Q: The target is a transcription regulator from Lactobacillus plantarum JDM1, possibly one domain of it. The nanobody covers a surface built mostly from two helices, plus a loop near the end of the chain. Both chains are numbered straight along the sequences shown, not by an antibody scheme.
Target: MTKVKWYAGGQERAQVAVGLLVELVKNLIAPNERPLQELLAKYYQELVAQKSGSNLYVFDRMELAVSQCMRTNGIVLNEENRQRMTDLLALSHVYYGR
Starting nanobody: QVQLQESGGGLVQPGGSLRLSCAASGFTFSRSILRWYRQAPGEEREFVAFISSVATYTNYADSVKGRFTISRDNGKNTLYLQMNSLKPEDTAVYFCVAQLSAYDQSWGQGTQVTVSS

Computed backbone of the complex, before any changes:
């Protein structure tokens, strides 16, 4: 009996990512972090709308956009939020299933 | 060297409970996302549970949600899986998995869980 497909982690990666995004957005409370909060909220909406298929390229785009946003707005995350961001961005390289 | 060592498996009756542990060394445990996977005979490996590095977010496969709880103790470099209300379909080898870097992950050797009446 073949188990539910887990390759590439499409649906499962998205569900984990949505949770991490909500947690990170909630904890970005500094005024200069507002553009990053808004950016991540857009990616949250994109992931929720794309409940199936491959979402790997969403993570690649998000990683680049986050880097640009932080440079442009002079954002330096506190240690806890830096770790939350690291967890989120690491999902592009996690393989669920095989 | 990176080591992940699972323990706590065994034979248990349906409805019973087990707690799995995964002792870790050789990497920065507190900065790693951690997962549990399982593999039944003749099956592909299946995602079971996920925990973030700060331990504030967890996620579970639908088949175990409400019955299993993932946790970590960063002070002891140990990952846990509390398994309650066990069913015969939970019979599998359980693996802990650590993400070491962007493309590098490490698997433990596995611990057998057998649920049989």
């Amino acid at each position: 009996m073949t188990k539910v497909k887990w390759y590439a982690g499409g649906q499962e990666r998205a569900q984990v990512a949505v949770g991490l995004l909500v947690e990170l957005v909630k904890n970005l409370i500094a005024p200069n972090e507002r553009p990053l909060q808004e950016l991540l909220a857009k990616y949250y909406q994109e992931l929720v709308a794309q409940k199936s298929g491959s979402n790997l390229y969403v993570f690649d785009r998000m990683e680049l956009a986050v880097s640009q946003c932080m440079r442009t707005n002079g954002i330096v995350l506190n240690e806890e939020n830096r770790q939350r961001m690291t967890d989120l961005l690491a999902l592009s390289h996690v393989y669920y299933g095989r | 060297q990176v080591q992940l060592q699972e323990s706590g498996g065994g034979l248990v009756q349906p409805g019973g409970s087990l707690r799995l542990s995964c002792a870790a060394s050789g990497f920065t445990f507190s900065r790693s996302i951690l997962r549990w996977y399982r593999q039944a005979p003749g099956e592909e490996r299946e995602f079971v549970a996920f925990i973030s590095s700060v331990a504030t977010y967890t996620n579970y496969a639908d088949s175990v949600k409400g019955r299993f709880t993932i946790s970590r103790d960063n002070g002891k470099n140990t990952l846990y899986l509390q398994m309650n209300s066990l069913k015969p379909e939970d019979t599998a080898v359980y693996f802990c998995v650590a993400q070491l870097s962007a493309y590098d992950q490490s698997w433990g050797q596995g611990t057998q869980v057998t649920v049989s009446s």
What does that surface offer, and how does the starting design meet it?

A: One target helix offers V16, G19 and L20, a small greasy patch, with the acid E23 nearby. The other offers Q83, D87, L91 and H93, and the loop adds V94, Y95, Y96 and R98. On the binder, CDR2 does much of the work: F50, Y57 and N59 sit over the greasy patch, T56 hydrogen-bonds to E23, and S53 reaches Q83 and D87. From CDR1, R31 meets E79 and Q83, while I33 lies against D87. Y103 in CDR3 covers H93. The structures and the effects on binding all come from a prediction model; they are presumably reasonable guesses, and none is a measurement.

Q: The starting design is the first parent. What does Y to S at position 57, in CDR2, do?

A: Predicted binding is much weaker, so the parent stays. In the parent, Y57 covers V16, G19 and L20 and hydrogen-bonds to the backbone of Q15. The model can't place the mutant reliably, so S57 has no contacts worth reading. Serine is probably too small, and lacks the aromatic ring, to cover that patch.

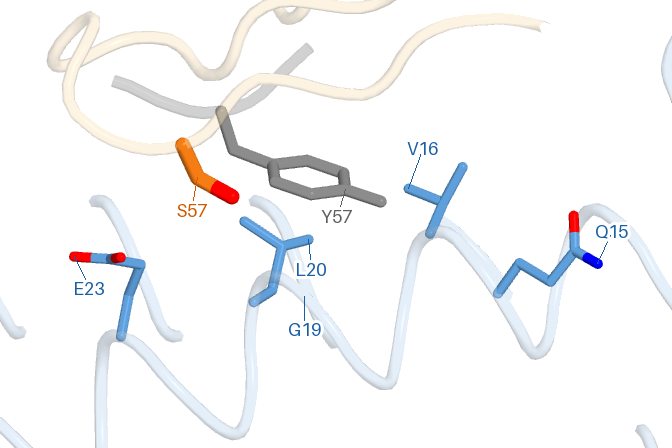
Close-up of Y to S at position 57, with the old side chain gray, the new one orange and target residues Q15, V16, G19, L20 and E23 blue. The close-ups each come from a single predicted structure, whose polar contacts are dashed; the description keeps to bonds found in a majority of the models.

Q: In CDR3, what follows from A to K at position 102?

A: Computed binding goes up, and this mutant becomes the new parent. A102 only grazes the target's H93, whereas K102 forms a salt bridge with the target's E63. The likely reason is charge: a positive side chain now meets an acid that the alanine left unused.

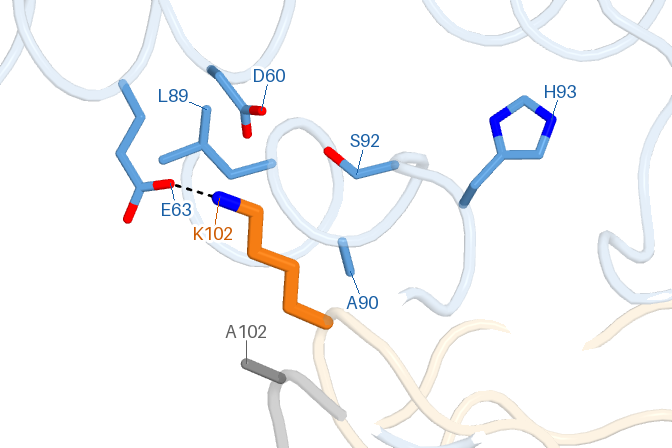
Close-up of A to K at position 102, with target residues D60, E63, L89, A90, S92 and H93.

Q: With K102 in the parent, what does R to N at position 31, in CDR1, change?

A: Predicted binding is about the same, and the parent is kept. R31 has a salt bridge with the target's E79, lies against Q83 and hydrogen-bonds to Q83 through its own backbone. N31 keeps only the backbone bond. The salt bridge therefore seems to contribute little here.

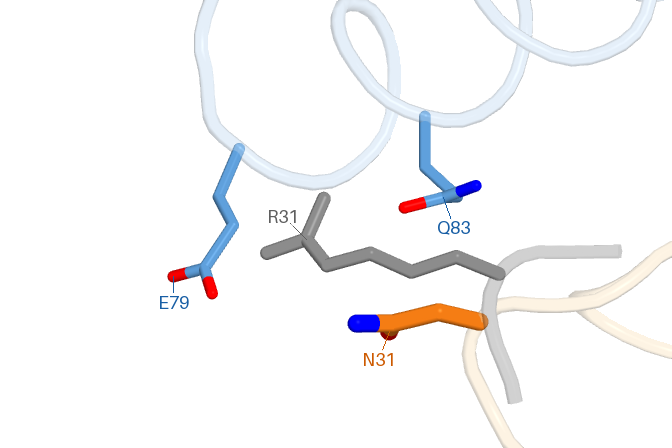
Close-up of R to N at position 31, with target residues E79 and Q83.

Q: Next is a double mutant: Y to D at position 57 in CDR2, and Y to V at position 103 in CDR3.

A: Computed binding goes down by a large margin, and the parent stands. Y57 covers V16, G19 and L20, and Y103 covers H93; the mutant has no dependable placement to compare. A charged aspartate probably suits the greasy patch poorly, but the pair doesn't show how much each mutation costs.

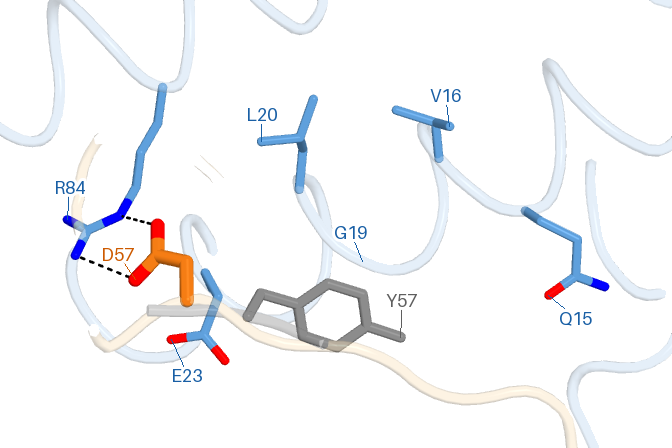
Close-up of Y to D at position 57, with target residues Q15, V16, G19, L20, E23 and R84.

Q: And R to K at position 31, which keeps the positive charge?

A: Predicted binding is essentially unchanged, so the parent carries on. K31 keeps the backbone hydrogen bond to the target's Q83 and still rests against that residue, but the salt bridge with E79 is gone. As with N31, losing that bridge appears to matter little.

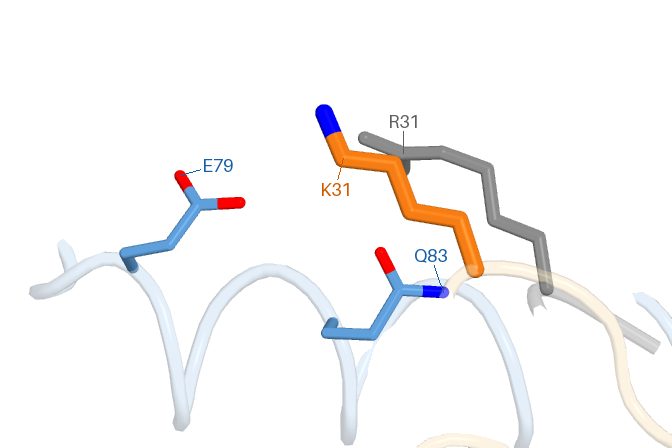
Close-up of R to K at position 31, with target residues E79 and Q83.

Q: What does a triple mutant do, with R to Y at position 35 in CDR1, Y to W at position 57 in CDR2 and Y to F at position 103 in CDR3?

A: Predicted binding is much weaker, and the parent remains. R35 has no steady contact with the target in this parent, while Y57 covers V16, G19 and L20 and Y103 covers H93. The model gives no trustworthy position for the mutant. All three replacements are aromatic, so loss of rings can't be the reason, and the blame can't be divided among them.

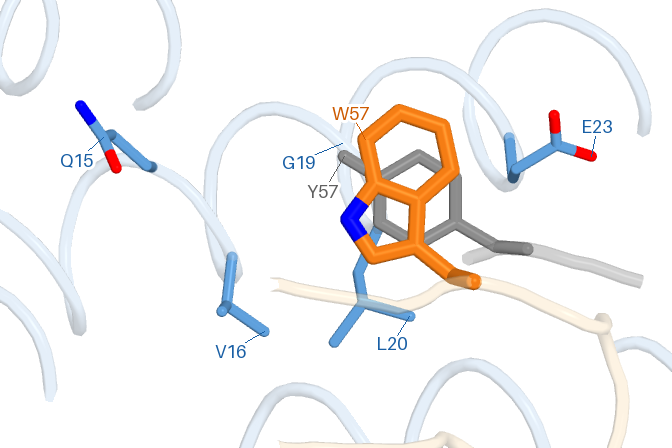
Close-up of Y to W at position 57, with target residues Q15, V16, G19, L20 and E23.

Q: Then R to I at position 31 in CDR1, together with N to S at position 59 in CDR2?

A: Computed binding drops sharply, so neither mutation is kept. R31 holds E79 and Q83, and N59 lies against the target's V16; the mutant's own contacts are too uncertain to read. Position 31 tolerates N and K, but isoleucine is not polar as they are, so either mutation could be responsible.

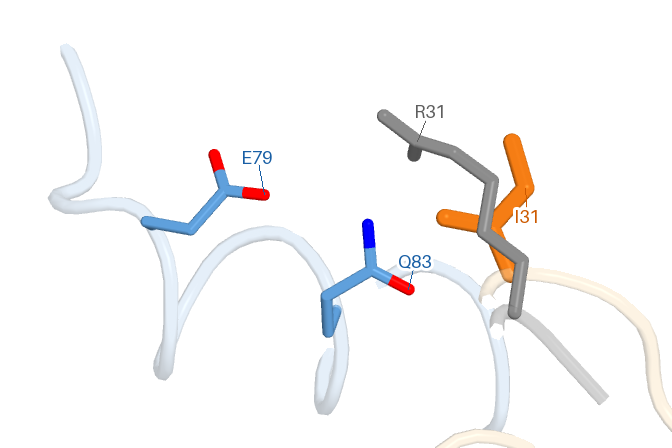
Close-up of R to I at position 31, with target residues E79 and Q83.

Q: What about T to W at position 56, in CDR2?

A: Predicted binding is weaker, and the parent stays. T56 hydrogen-bonds to the target's E23; W56 merely lies against it. Some contacts are gained, with F50 reaching V94 and N59 reaching E12, but the binder's D62 also ends up close to E12, another acid. Trading a polar contact with E23 for a bulky, mostly greasy ring is a plausible cause.

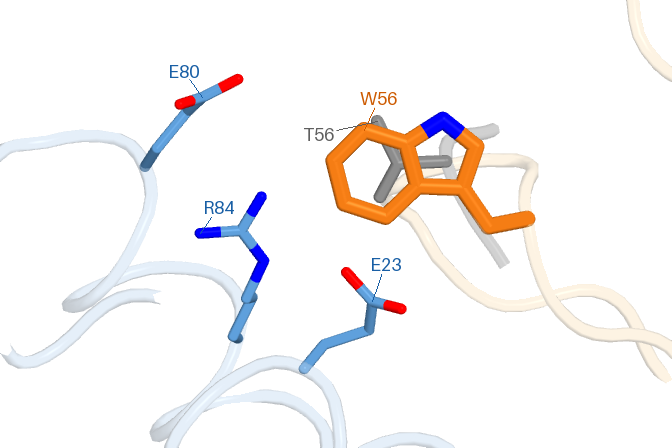
Close-up of T to W at position 56, with target residues E23, E80 and R84.

Q: In CDR1, how does I to E at position 33 fare?

A: Computed binding falls a long way, and the parent is unchanged. I33 sits against the target's D87, and the mutant can't be placed with any certainty. The probable problem is charge: glutamate would bring a second negative group to an acid.

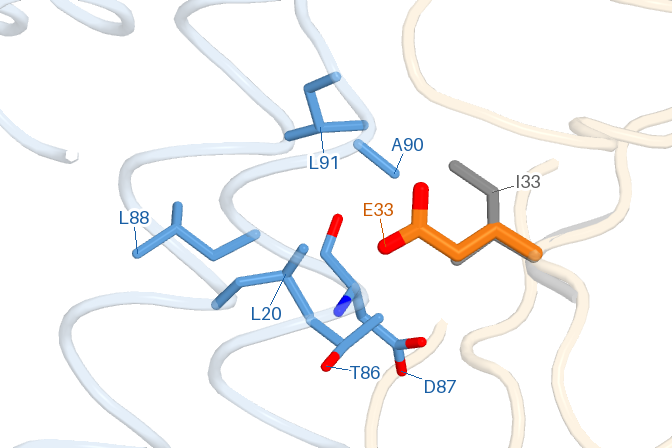
Close-up of I to E at position 33, laid onto the earlier design's pose, with target residues L20, T86, D87, L88, A90 and L91.

Q: And K to L at position 102, in CDR3?

A: Predicted binding is much weaker, so K102 stays in the parent. The salt bridge with the target's E63 disappears, and L102 rests against A90 instead. The whole pose shifts too: R31 no longer lies against Q83, and T56 loses its hydrogen bond to E23. Losing the charge that pairs with E63 probably starts the trouble, though the shift makes that hard to isolate.

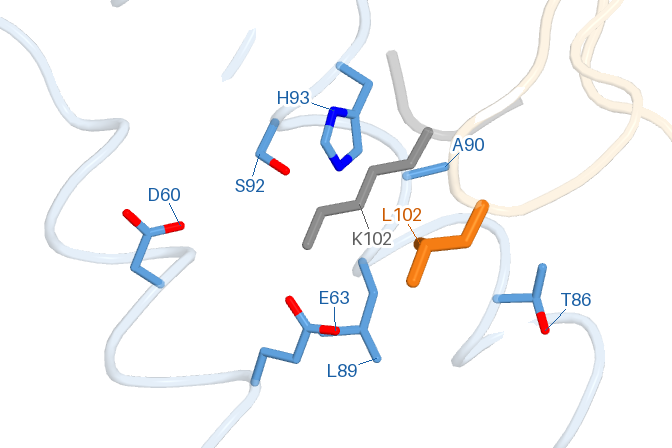
Close-up of K to L at position 102, with target residues D60, E63, T86, L89, A90, S92 and H93.

Q: What does Y to W at position 57 do by itself?

A: Computed binding goes down, though less severely than with serine, and the parent is retained. W57 still covers G19 and L20 and hydrogen-bonds to the backbone of V16, but it no longer lies against V16 as Y57 does. An aromatic ring alone seems not to be enough; tryptophan's larger size may fit less well.

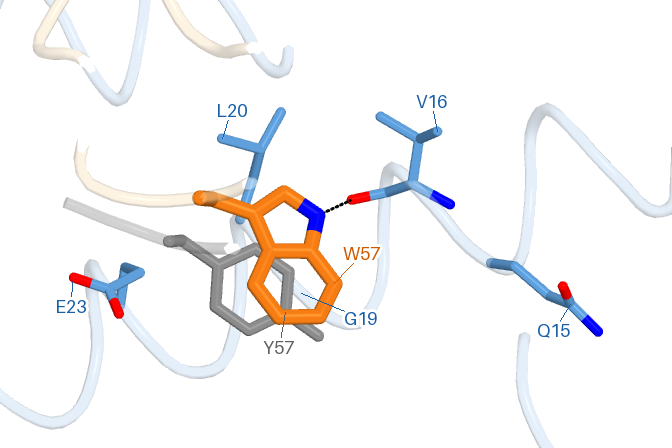
Close-up of Y to W at position 57, with target residues Q15, V16, G19, L20 and E23.

Q: Next come S to Q at position 53 in CDR2 and D to L at position 104 in CDR3, made together.

A: Predicted binding is far weaker, and the parent holds. S53 hydrogen-bonds to Q83 and D87 with its side chain, and to D87 with its backbone as well; D104 has no steady contact. The mutant's placement is unreliable. Glutamine is polar but longer, so size may be the issue at 53, yet a share from D104 can't be excluded.

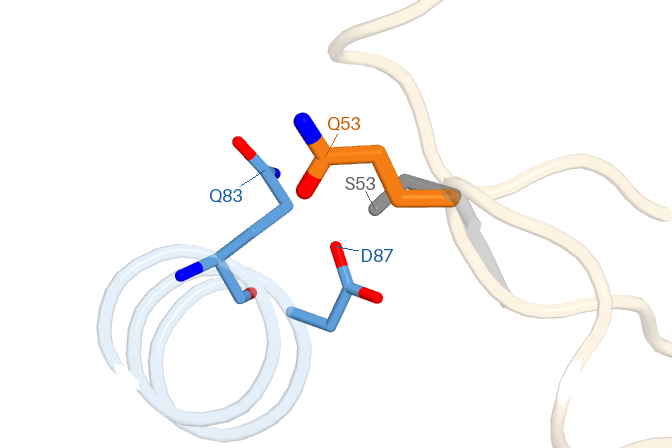
Close-up of S to Q at position 53, laid onto the earlier design's pose, with target residues Q83 and D87.

Q: And N to G at position 59, in CDR2?

A: Computed binding is much weaker, so N59 is kept. In the parent it lies against the target's V16. The mutant gets no reliable pose, but glycine has no side chain to make that contact, which probably explains much of the loss.

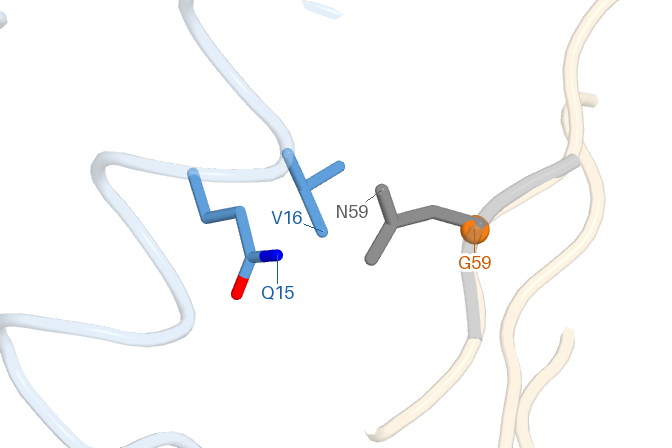
Close-up of N to G at position 59, laid onto the earlier design's pose, with target residues Q15 and V16.

Q: What of I to E at position 33 in CDR1, with Y to V at 57 and N to L at 59, both in CDR2?

A: Predicted binding drops heavily, and the parent stays put. I33 touches D87, Y57 covers V16, G19 and L20, and N59 rests on V16; none of the replacements can be placed with confidence. E33 by itself is already much weaker, probably through its charge beside D87, so this mutant says little about V57 or L59.

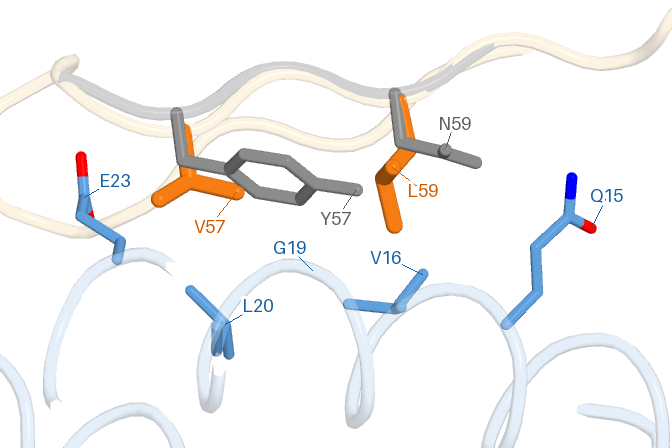
Close-up of Y to V at position 57 and N to L at position 59, laid onto the earlier design's pose, with target residues Q15, V16, G19, L20 and E23.

Q: How about S to Y at position 53, in CDR2?

A: Computed binding is much weaker, and the parent keeps its serine. S53 makes hydrogen bonds to Q83 and D87, while Y53 has no dependable position. Tyrosine also carries a hydroxyl, so the likelier obstacle is its bulk.

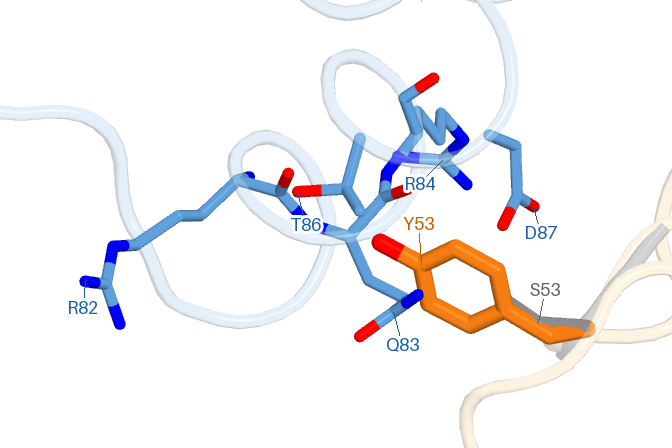
Close-up of S to Y at position 53, laid onto the earlier design's pose, with target residues R82, Q83, R84, T86 and D87.

Q: Then T to P at position 28 in CDR1, with V to A at position 54 in CDR2?

A: Predicted binding is stronger, and both mutations go into the new parent. Position 28 has no steady contact before or after, and A54 gives up V54's contact with the target's Q83. The pose shifts: Q105 gains a hydrogen bond to the backbone of Y95, while R31 loses its salt bridge with E79. These mixed changes don't clearly explain the gain, nor can it be split between P28 and A54.

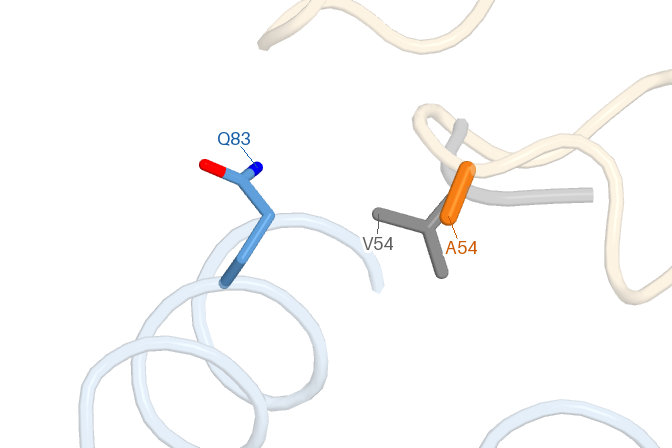
Close-up of V to A at position 54, with target residue Q83.

Q: From that parent, what do I to M at position 33 in CDR1, and S to A at 52 and T to S at 56 in CDR2, do together?

A: Computed binding goes down, so none of the three is adopted. M33 still touches D87 and adds L91, and A52 stays as marginal as S52, near L20 and D87. S56, however, lacks T56's hydrogen bond to E23. Elsewhere, R31's backbone bond to Q83, F50's contact with L20 and S53's bond to Q83 are lost. Fewer polar contacts may explain the drop, but no single mutation can be blamed.

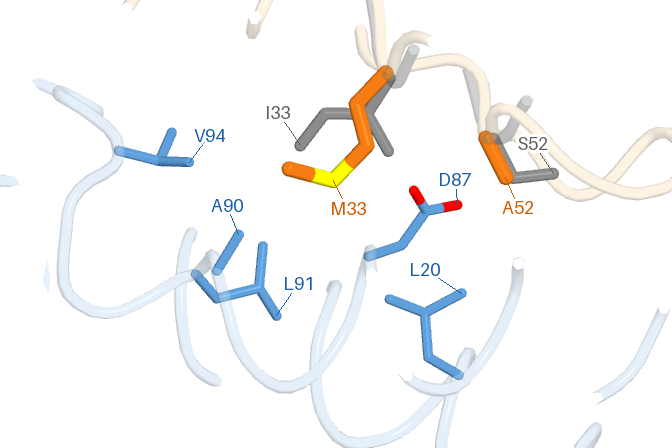
Close-up of I to M at position 33 and S to A at position 52, with target residues L20, D87, A90, L91 and V94.

Q: And S to A at position 32 in CDR1, T to S at 56 in CDR2 and S to G at 101 in CDR3?

A: Predicted binding is stronger, and all three mutations are carried forward. S56 keeps the hydrogen bond to the target's E23, as its hydroxyl allows. Position 32 touches nothing steadily either way, and G101 comes only marginally near T86 and A90. Q105 loses its bond to the backbone of Y95. The contacts leave the improvement unexplained, and it belongs to the three together.

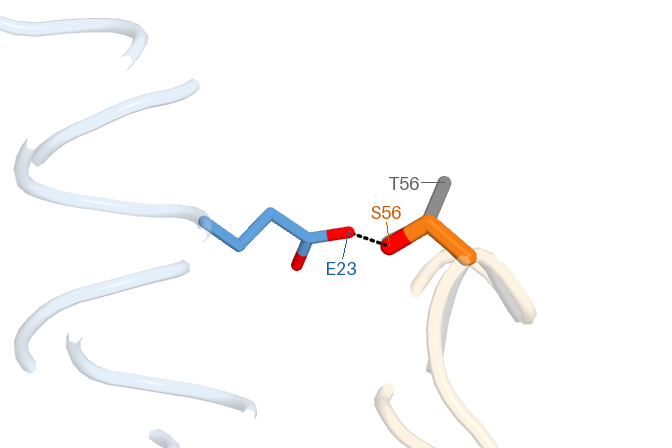
Close-up of T to S at position 56, with target residue E23.

Q: Which design ends up best, and how does it compare with the start?

A: It is this last mutant, carrying P28, A32, A54, S56, G101 and K102. Its predicted binding is much stronger than the starting design's, though the model is only moderately confident in the interface.
Best design: QVQLQESGGGLVQPGGSLRLSCAASGFPFSRAILRWYRQAPGEEREFVAFISSAASYTNYADSVKGRFTISRDNGKNTLYLQMNSLKPEDTAVYFCVAQLGKYDQSWGQGTQVTVSS

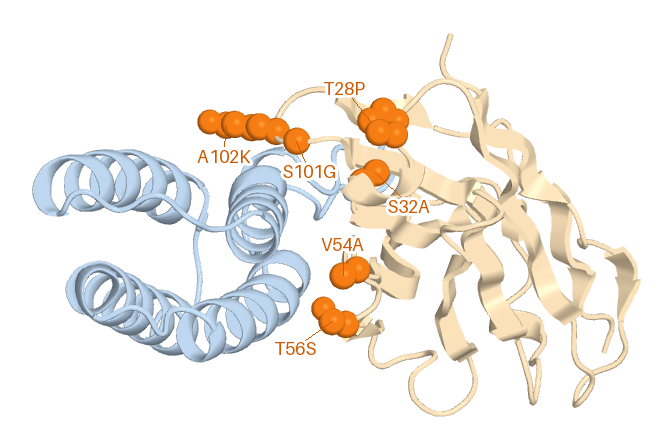
The whole final complex, with the target pale blue, the binder pale orange and the side chains that differ from the start as orange spheres.

Q: So what does this target want from a binder?

A: The predictions favor a tyrosine at binder position 57, over the target's V16, G19 and L20: serine and tryptophan are each weaker alone, and aspartate and valine appear only in weaker combinations. N59, beside V16, is worth keeping, since glycine is much weaker and serine and leucine occur only in losing mixtures. At 53, a small serine facing Q83 and D87 is favored; tyrosine fails alone, and glutamine fails alongside another mutation.

Position 56 wants a small hydroxyl side chain near E23. Threonine and serine both can serve, though serine appears only in mixed mutants, one weaker and one stronger; tryptophan is best avoided. At 33, isoleucine suits the space by D87, and an acid there is predicted to be very costly. At 102, a lysine facing E63 is favored over both alanine and leucine.

Position 31 is more forgiving: arginine, lysine and asparagine come out alike, while isoleucine is untested alone. Y103 covers H93 and is sensibly kept, but its replacements were never separated from other mutations. P28, A54, A32 and G101 come with gains, yet their individual value remains open.